Antibody substitutions against a bacterial calcium-binding protein

The target, a bacterial calcium-binding protein: MQAVLVDVEPDDEIAAFETWSEHLKKVLSFPFNAKVAEFQETGPLRTDEQVTLEGITSVEDLYGILVKVKHERRGYDFPLCDLEATDSKSPNYGFLRNYVVWFANR

The starting antibody Fv, with heavy (HC) and light (LC) chains each numbered sequentially: VH: EVQLQQSGAELVRAGSSVKMSCKASGYTSTRLYINWVKQRPGQGLEWIGYIDLQRGRTKYNEKFKGKTTLTVDKSSSTAYMQLRSLTSEDSAVYFCARQMPPVHFGGLDYWGQGTTLTVSS VL: DIQMTQTTSSLSASLGDRVTISCRASQDIDDKLNWYQQKPDGTVSLLIYYSDRLYSGVPSRFSGSGSGTDYSLTISNLEQEDIATYFCQQSESYPVTFGGGTKLEIK

Predicted structure:
Amino acid sequence: MQAVLVDVEPDDEIAAFETWSEHLKKVLSFPFNAKVAEFQETGPLRTDEQVTLEGITSVEDLYGILVKVKHERRGYDFPLCDLEATDSKSPNYGFLRNYVVWFANR
Amino acid sequence: EVQLQQSGAELVRAGSSVKMSCKASGYTSTRLYINWVKQRPGQGLEWIGYIDLQRGRTKYNEKFKGKTTLTVDKSSSTAYMQLRSLTSEDSAVYFCARQMPPVHFGGLDYWGQGTTLTVSS
Amino acid sequence: DIQMTQTTSSLSASLGDRVTISCRASQDIDDKLNWYQQKPDGTVSLLIYYSDRLYSGVPSRFSGSGSGTDYSLTISNLEQEDIATYFCQQSESYPVTFGGGTKLEIK
Repeated sequence: MQAVLVDVEPDDEIAAFETWSEHLKKVLSFPFNAKVAEFQETGPLRTDEQVTLEGITSVEDLYGILVKVKHERRGYDFPLCDLEATDSKSPNYGFLRNYVVWFANR
Repeated sequence: EVQLQQSGAELVRAGSSVKMSCKASGYTSTRLYINWVKQRPGQGLEWIGYIDLQRGRTKYNEKFKGKTTLTVDKSSSTAYMQLRSLTSEDSAVYFCARQMPPVHFGGLDYWGQGTTLTVSS
Repeated sequence: DIQMTQTTSSLSASLGDRVTISCRASQDIDDKLNWYQQKPDGTVSLLIYYSDRLYSGVPSRFSGSGSGTDYSLTISNLEQEDIATYFCQQSESYPVTFGGGTKLEIK
């Protein structure tokens, strides 16, 4: 986590999200399966729903990294910080978990 | 239930400034964008920009940069929009509206009642 | 900027009719299309989000469809309370943009 943000000012969240996005594009292997791990106030996806992550799409101010997810034949852009990989033995699990932990404590 | 209460109608002289408010209540998410939308009489809707209530970060439609300043008072959950150097083109109804979380799934799901601004010469 | 076009600026229909309001984007917006209703008193409400998702509390006689650049709002079994102006809006890219609106009147 600290190594990912070596040259980023601590209070520059946009630069941090972009740096995380560049890192995760290199280390995550798409596609992979995940579930919605956080409460969803609205929208078609709810906690514990299974999705397939297909790739990083963009960065947003409050939601951070967005990813393309597929659920029941439909694609959505969705906050990566609300997702957990389902295969805990995959390298994807740890890389995603590191981002999610950093996002929660930012 | 989410509610957005906007300040009352304004009648102001050209060349002056005005600041209107939008008080948010009844929400459960901390990830909340307040958007501002302009509607001139007989015309459609123009997006001005948003401000997040948590961090005060803004995004502006380029057309409204220099005209508008968005701010927030976190302690009262109130967003503000200031319009400067007013002209007759600024006469409109201004809405605030909540951006539906998560942002990529939705639009503006709760709207304030609108604040009517009339700019006199 | 993505331009949103509603070519029909007004239409008249009878109670009980099925009406369809069209919206076209200047480029693919990946189903990120919302529909709003503005009542004569100025009140604005979200009807449909993400092209075809009905917002909570909206009557089931409203539905959305479309993909790519072409989208539609359908109102079945038209009621008096449906007198309003209907706007589409894209959320694919900033600045988010609205269609010019379609005013619906009951004959």

All structures and binding effects here are computed, not measured.

1. Q: How does HC R57G + LC Y50V compare with the starting design, the first reference? A: It is predicted to bind more weakly and is dropped. HC R57 forms a salt bridge with target E13, while LC Y50 lies against target Y76 and hydrogen-bonds to the target G75 backbone. The substitutions remove that charge, ring and hydroxyl, but the candidate cannot be placed reliably, leaving the cause open.

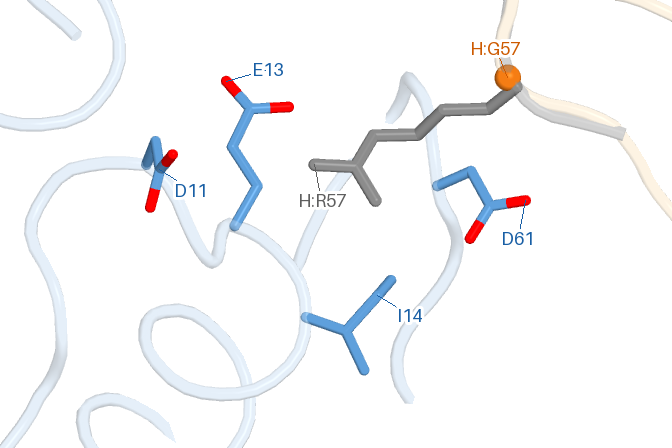
HC R57G overlaid on the reference pose, with the old side chain gray, the new residue orange and target E13, I14 and D61 blue. Dashes in these pictures mark polar contacts in a single prediction; the description keeps to bonds found in a majority of the models.

2. Q: What does HC D52Y do? A: The candidate is predicted to bind more weakly, so the reference stays. The short aspartate rests against target L62. A tyrosine may be too bulky there, though no dependable model of the complex confirms this.

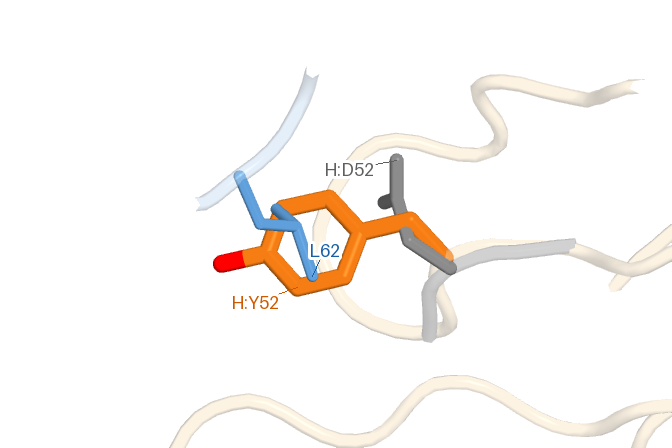
HC D52Y overlaid on the reference pose beside target L62.

3. Q: What follows from HC R31K + LC Y50E? A: Predicted binding is far weaker, and both are discarded. HC R31 touches target L62 and Y63 and pairs with target D82. Lysine keeps the charge but lacks arginine's flat end group, and glutamate takes away the ring facing target Y76. Either could matter, as the new binding geometry is uncertain.

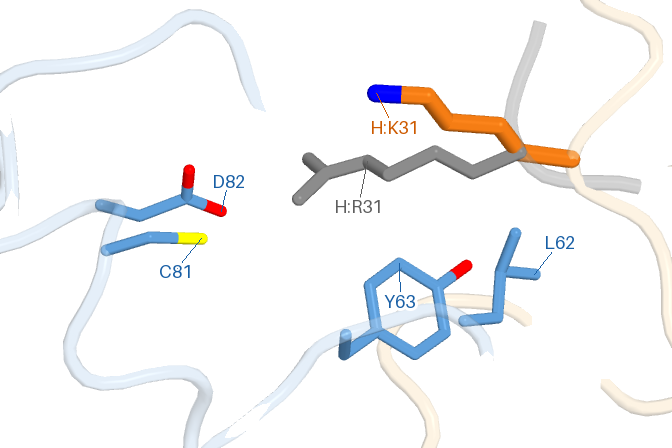
HC R31K with target L62, Y63 and D82.

4. Q: How does LC Y49F + LC Y94E fare? A: It is predicted to bind about as tightly as the reference, which stays. LC F49 sits more fully against target G43 and P44, while LC E94 gives up a marginal contact with target E60. HC R57 also loses its salt bridge to target E13, so gains and losses may cancel.

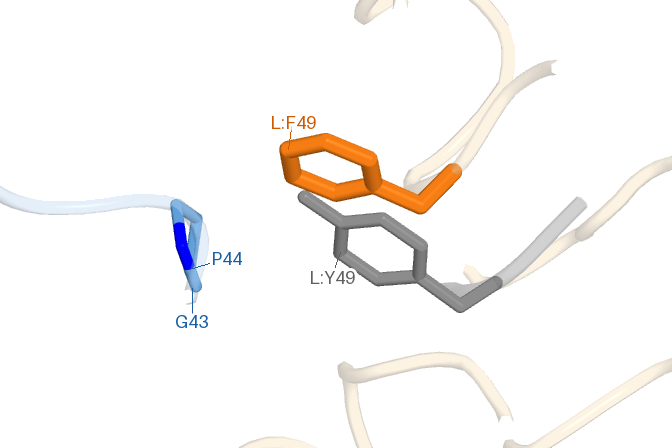
LC Y49F with target G43 and P44.

5. Q: What about HC F105I + LC D30Y? A: This pair is predicted to bind more weakly and is set aside. It removes the HC ring that contacts target Y76 and the LC carboxylate that pairs with target K68 but lies near acidic target D77. With no trustworthy placement, neither substitution can be singled out.

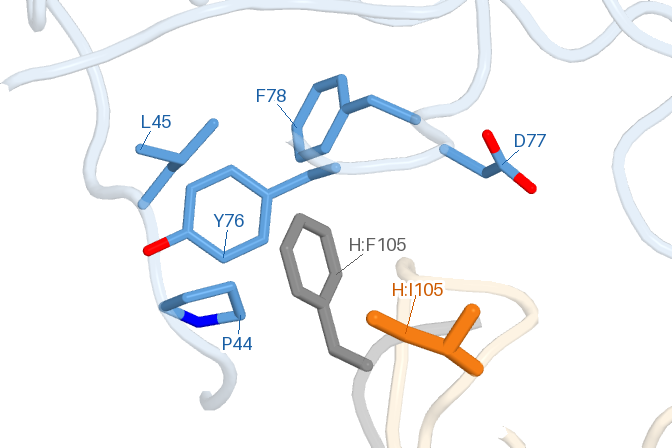
HC F105I with target P44, Y76 and F78.

6. Q: What is the effect of HC S29K + HC Y33F? A: The candidate is predicted to bind far more weakly and is not kept. HC S29 only grazes target E41, whereas HC Y33 contacts target L62 and Y63 and hydrogen-bonds to the L62 backbone. Phenylalanine lacks the hydroxyl for that bond, a plausible cost, but the pose is unresolved and the lysine may contribute.

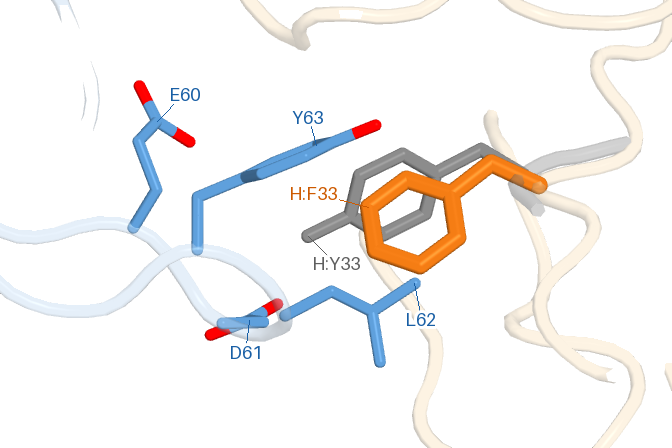
HC Y33F overlaid on the reference pose near target E60, D61, L62 and Y63.

7. Q: What happens with HC R57V + LC D30Y? A: Weaker binding is predicted, and the reference stands. Neither neutral replacement can form the original salt bridge, to target E13 and K68 respectively. Lost charge pairing would also fit candidates 1 and 5, but neither position is tested alone and this candidate's contacts are uncertain.

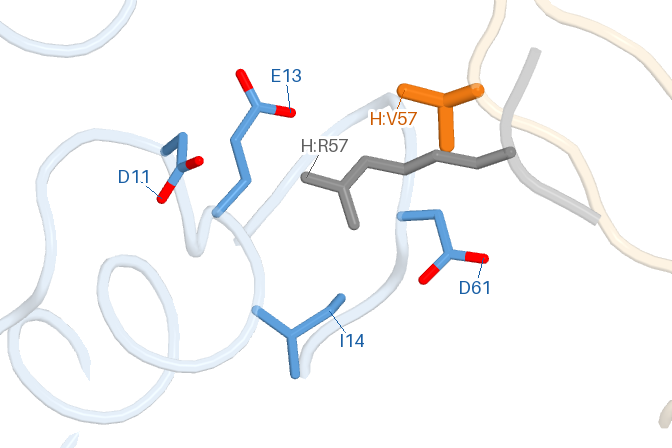
HC R57V with target E13, I14 and D61.

8. Q: What does LC R53H do? A: It is predicted to bind far more tightly and becomes the reference. The arginine hydrogen-bonds to target Y76 but sits near the like charge of target R74. Histidine, shorter and mostly neutral, keeps a hydrogen bond to Y76 and also packs against it. Less repulsion and a closer fit probably outweigh the lost contact between HC P102 and target Y63.

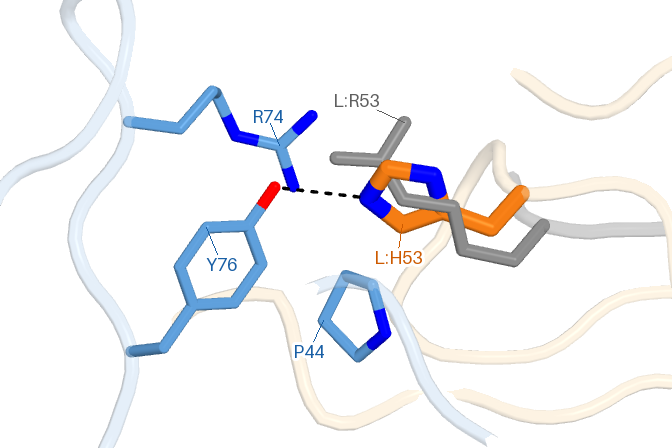
LC R53H with target P44, R74 and Y76.

9. Q: How does HC L32H + HC P101A fare? A: Tighter binding is predicted, and both are carried forward. HC L32 hardly reaches target L62, while its replacement hydrogen-bonds to target E41. HC A101 gives up proline's packing against E41 but keeps the backbone hydrogen bond to target T42, and HC Y33 gains one to the target D61 backbone. The new polar contacts may help, though the substitutions' shares cannot be separated.

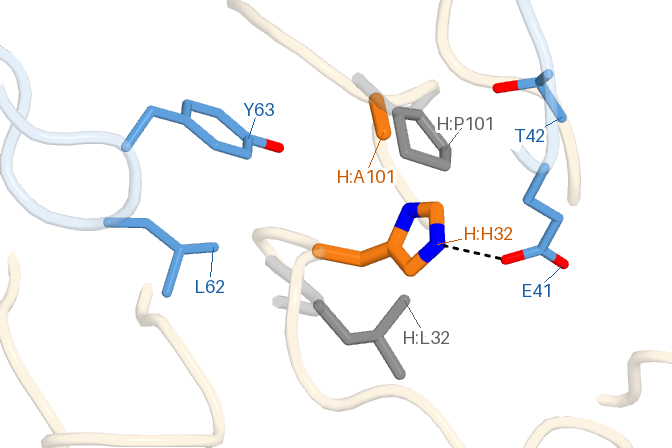
HC L32H + HC P101A with target E41, T42 and L62.

10. Q: What comes of HC R98H + HC P102V? A: The candidate is predicted to bind far more weakly and is dropped. HC R98 forms a salt bridge with target E41, and HC P102 rests on target F78 and P79. Neither replacement holds a lasting target contact, so lost charge pairing and altered loop shape are both plausible causes. New backbone hydrogen bonds from HC T28 and S29 to target E41 apparently do not compensate.

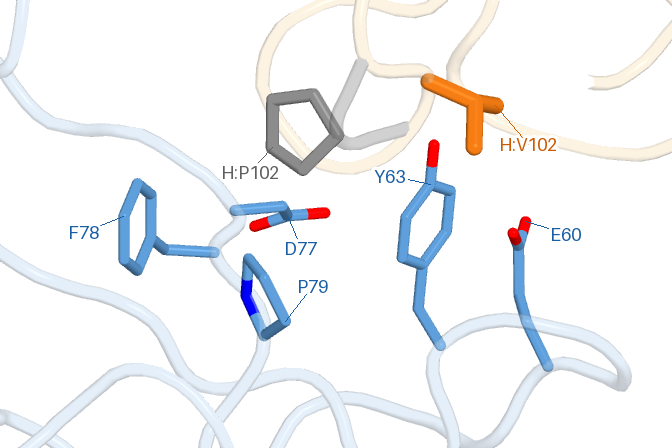
HC P102V with target Y63, F78 and P79.

11. Q: What about HC V103F + HC H104P? A: The pair is predicted to bind more tightly and joins the reference. HC V103 touches target Y63, whereas phenylalanine reaches target G43, P44 and Y76. HC P104 trades histidine's hydrogen bond to target E60 for packing across target Y63, L66, D77, F78 and P79. Neighbouring contacts shift too, with HC A101 bonding backbone to backbone with target T42. Together the substitutions seem to cover this largely nonpolar surface better.

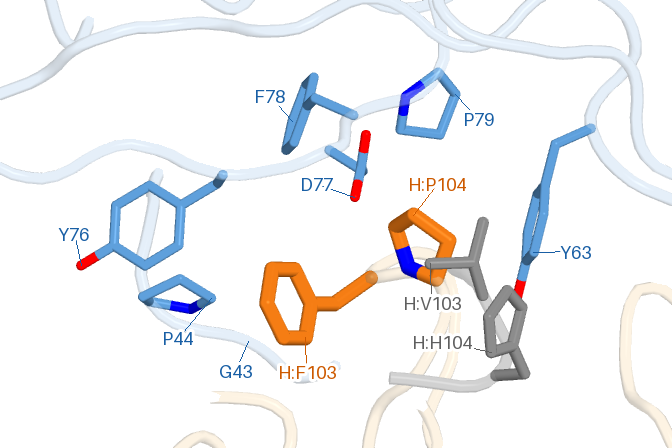
HC V103F + HC H104P, with the old binder overlaid on the new pose, near target P44, Y63, Y76 and P79.

12. Q: How does HC R55H + LC D52W compare? A: It is predicted to bind more weakly, leaving the reference unchanged. HC R55 and LC D52 form salt bridges with target E13 and R74 respectively. The histidine only brushes target E13 and L62, and the tryptophan lies against R74 without balancing its charge. LC D31 also loses its bridge to R74. These losses probably outweigh any relief of repulsion between HC R55 and target R106.

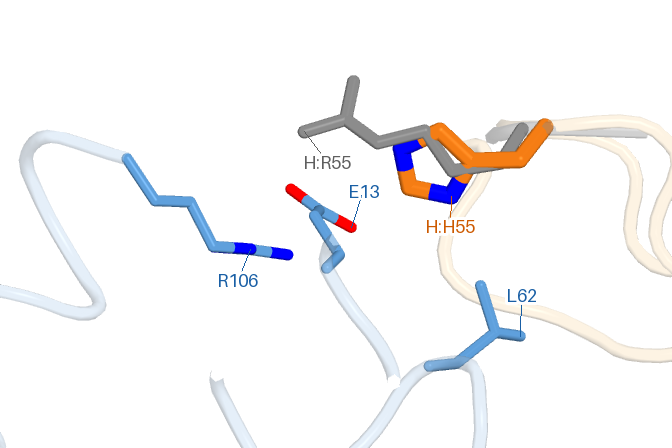
HC R55H with target E13, L62 and R106.

13. Q: What does HC Y33W do? A: Predicted binding is weaker, so tyrosine stays. In the reference it hydrogen-bonds to target E60 and the backbone of target D61 and L62. Tryptophan packs against target L62 and Y63 but makes none of those bonds. Taken with candidate 6, this suggests that an aromatic ring alone is not enough and the hydroxyl matters.

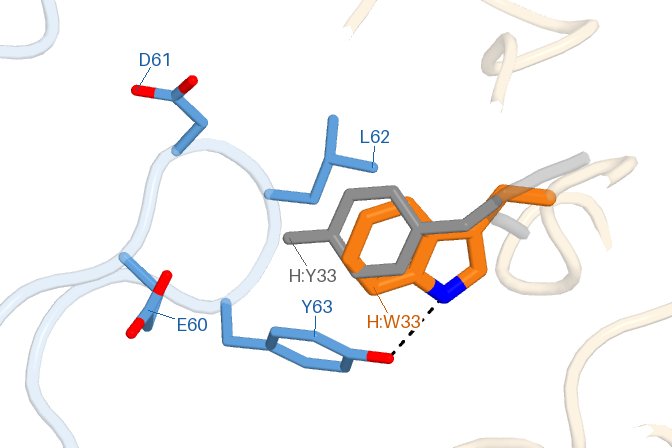
HC Y33W with target E60, D61, L62 and Y63.

14. Q: What follows from LC Y50W + LC Y94L? A: Predicted binding is essentially unchanged, and neither is adopted. Like tyrosine, LC W50 hydrogen-bonds to target R74 and G75 and contacts target Y76, while LC L94 sheds only a faint contact with target E60. HC Y33 and HC Y50 lose hydrogen bonds to target D61, perhaps offset by a new salt bridge to it from HC K59.

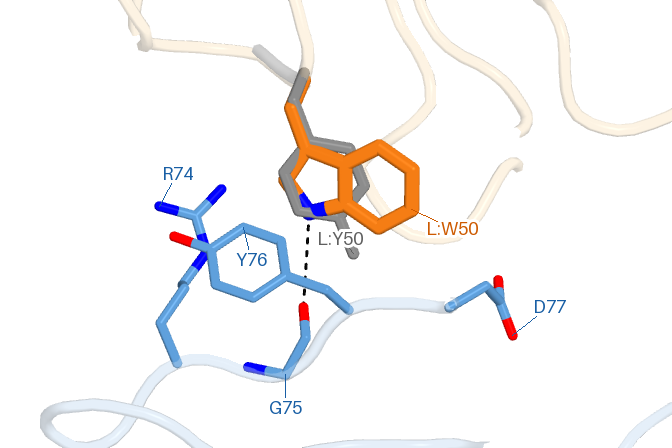
LC Y50W with target R74, G75 and Y76.

15. Q: What happens with HC R55Y + HC A101W? A: The candidate is predicted to bind far more weakly and is discarded. HC Y55 swaps the salt bridge to target E13 for a hydrogen bond and touches target L62. HC W101 reaches target Y63 and still bonds to target T42, but the backbone-to-backbone link disappears, as do bonds from HC Y33 and HC Y50 to target D61. Lost charge, a loop displaced by bulk, or both may be responsible.

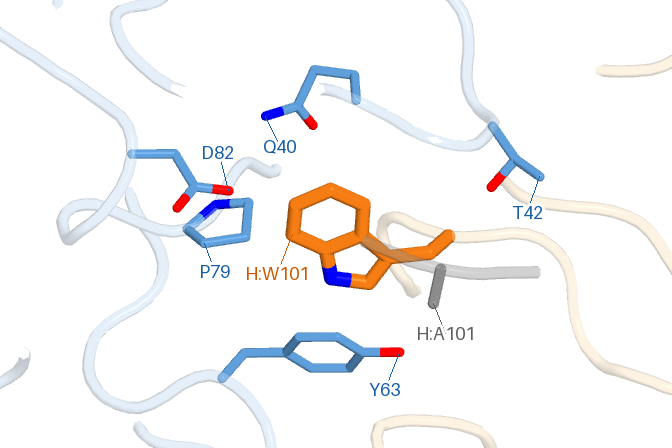
HC A101W with target Q40, T42 and Y63.

The best design carries HC L32H + HC P101A + HC V103F + HC H104P + LC R53H and is predicted to bind far more tightly than the start.

Its sequence: VH: EVQLQQSGAELVRAGSSVKMSCKASGYTSTRHYINWVKQRPGQGLEWIGYIDLQRGRTKYNEKFKGKTTLTVDKSSSTAYMQLRSLTSEDSAVYFCARQMAPFPFGGLDYWGQGTTLTVSS VL: DIQMTQTTSSLSASLGDRVTISCRASQDIDDKLNWYQQKPDGTVSLLIYYSDHLYSGVPSRFSGSGSGTDYSLTISNLEQEDIATYFCQQSESYPVTFGGGTKLEIK

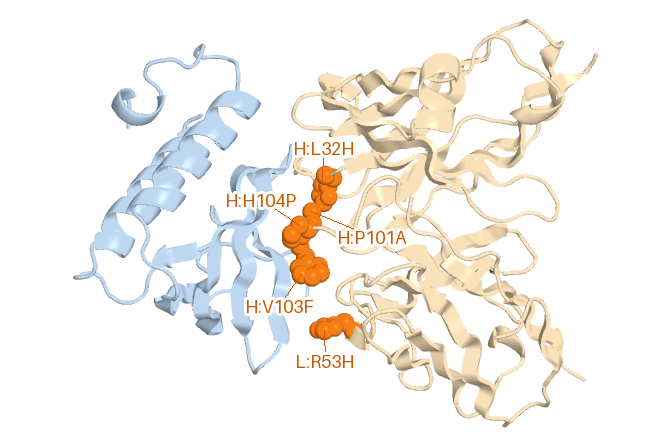
The final complex, with the target pale blue, the binder pale orange and side chains that differ from the start as orange spheres.

For this target, the predictions most clearly favor histidine over arginine at LC 53, where it can bond and pack with target Y76 without holding a full positive charge beside target R74. They also favor HC F103 with HC P104 across the surface around target P44, Y63, Y76 and F78, and a hydrogen-bonding HC H32 with a small HC A101 at target E41 and T42. Tyrosine suits HC 33, where it bonds to the target stretch from E60 to L62. LC 50 appears to suit a large aromatic ring, while LC 94 seems tolerant.

The favored design also keeps opposite charges paired: HC R31, R55, R57 and R98 face target acids, and LC D30, D31 and D52 face target K68 or R74. Support for these pairs is less direct, since it comes from modelled contacts and combined substitutions. The predictions argue against giving up charge pairs for bulk, removing the HC Y33 hydroxyl, or putting a large ring at HC 52 and probably at HC 101.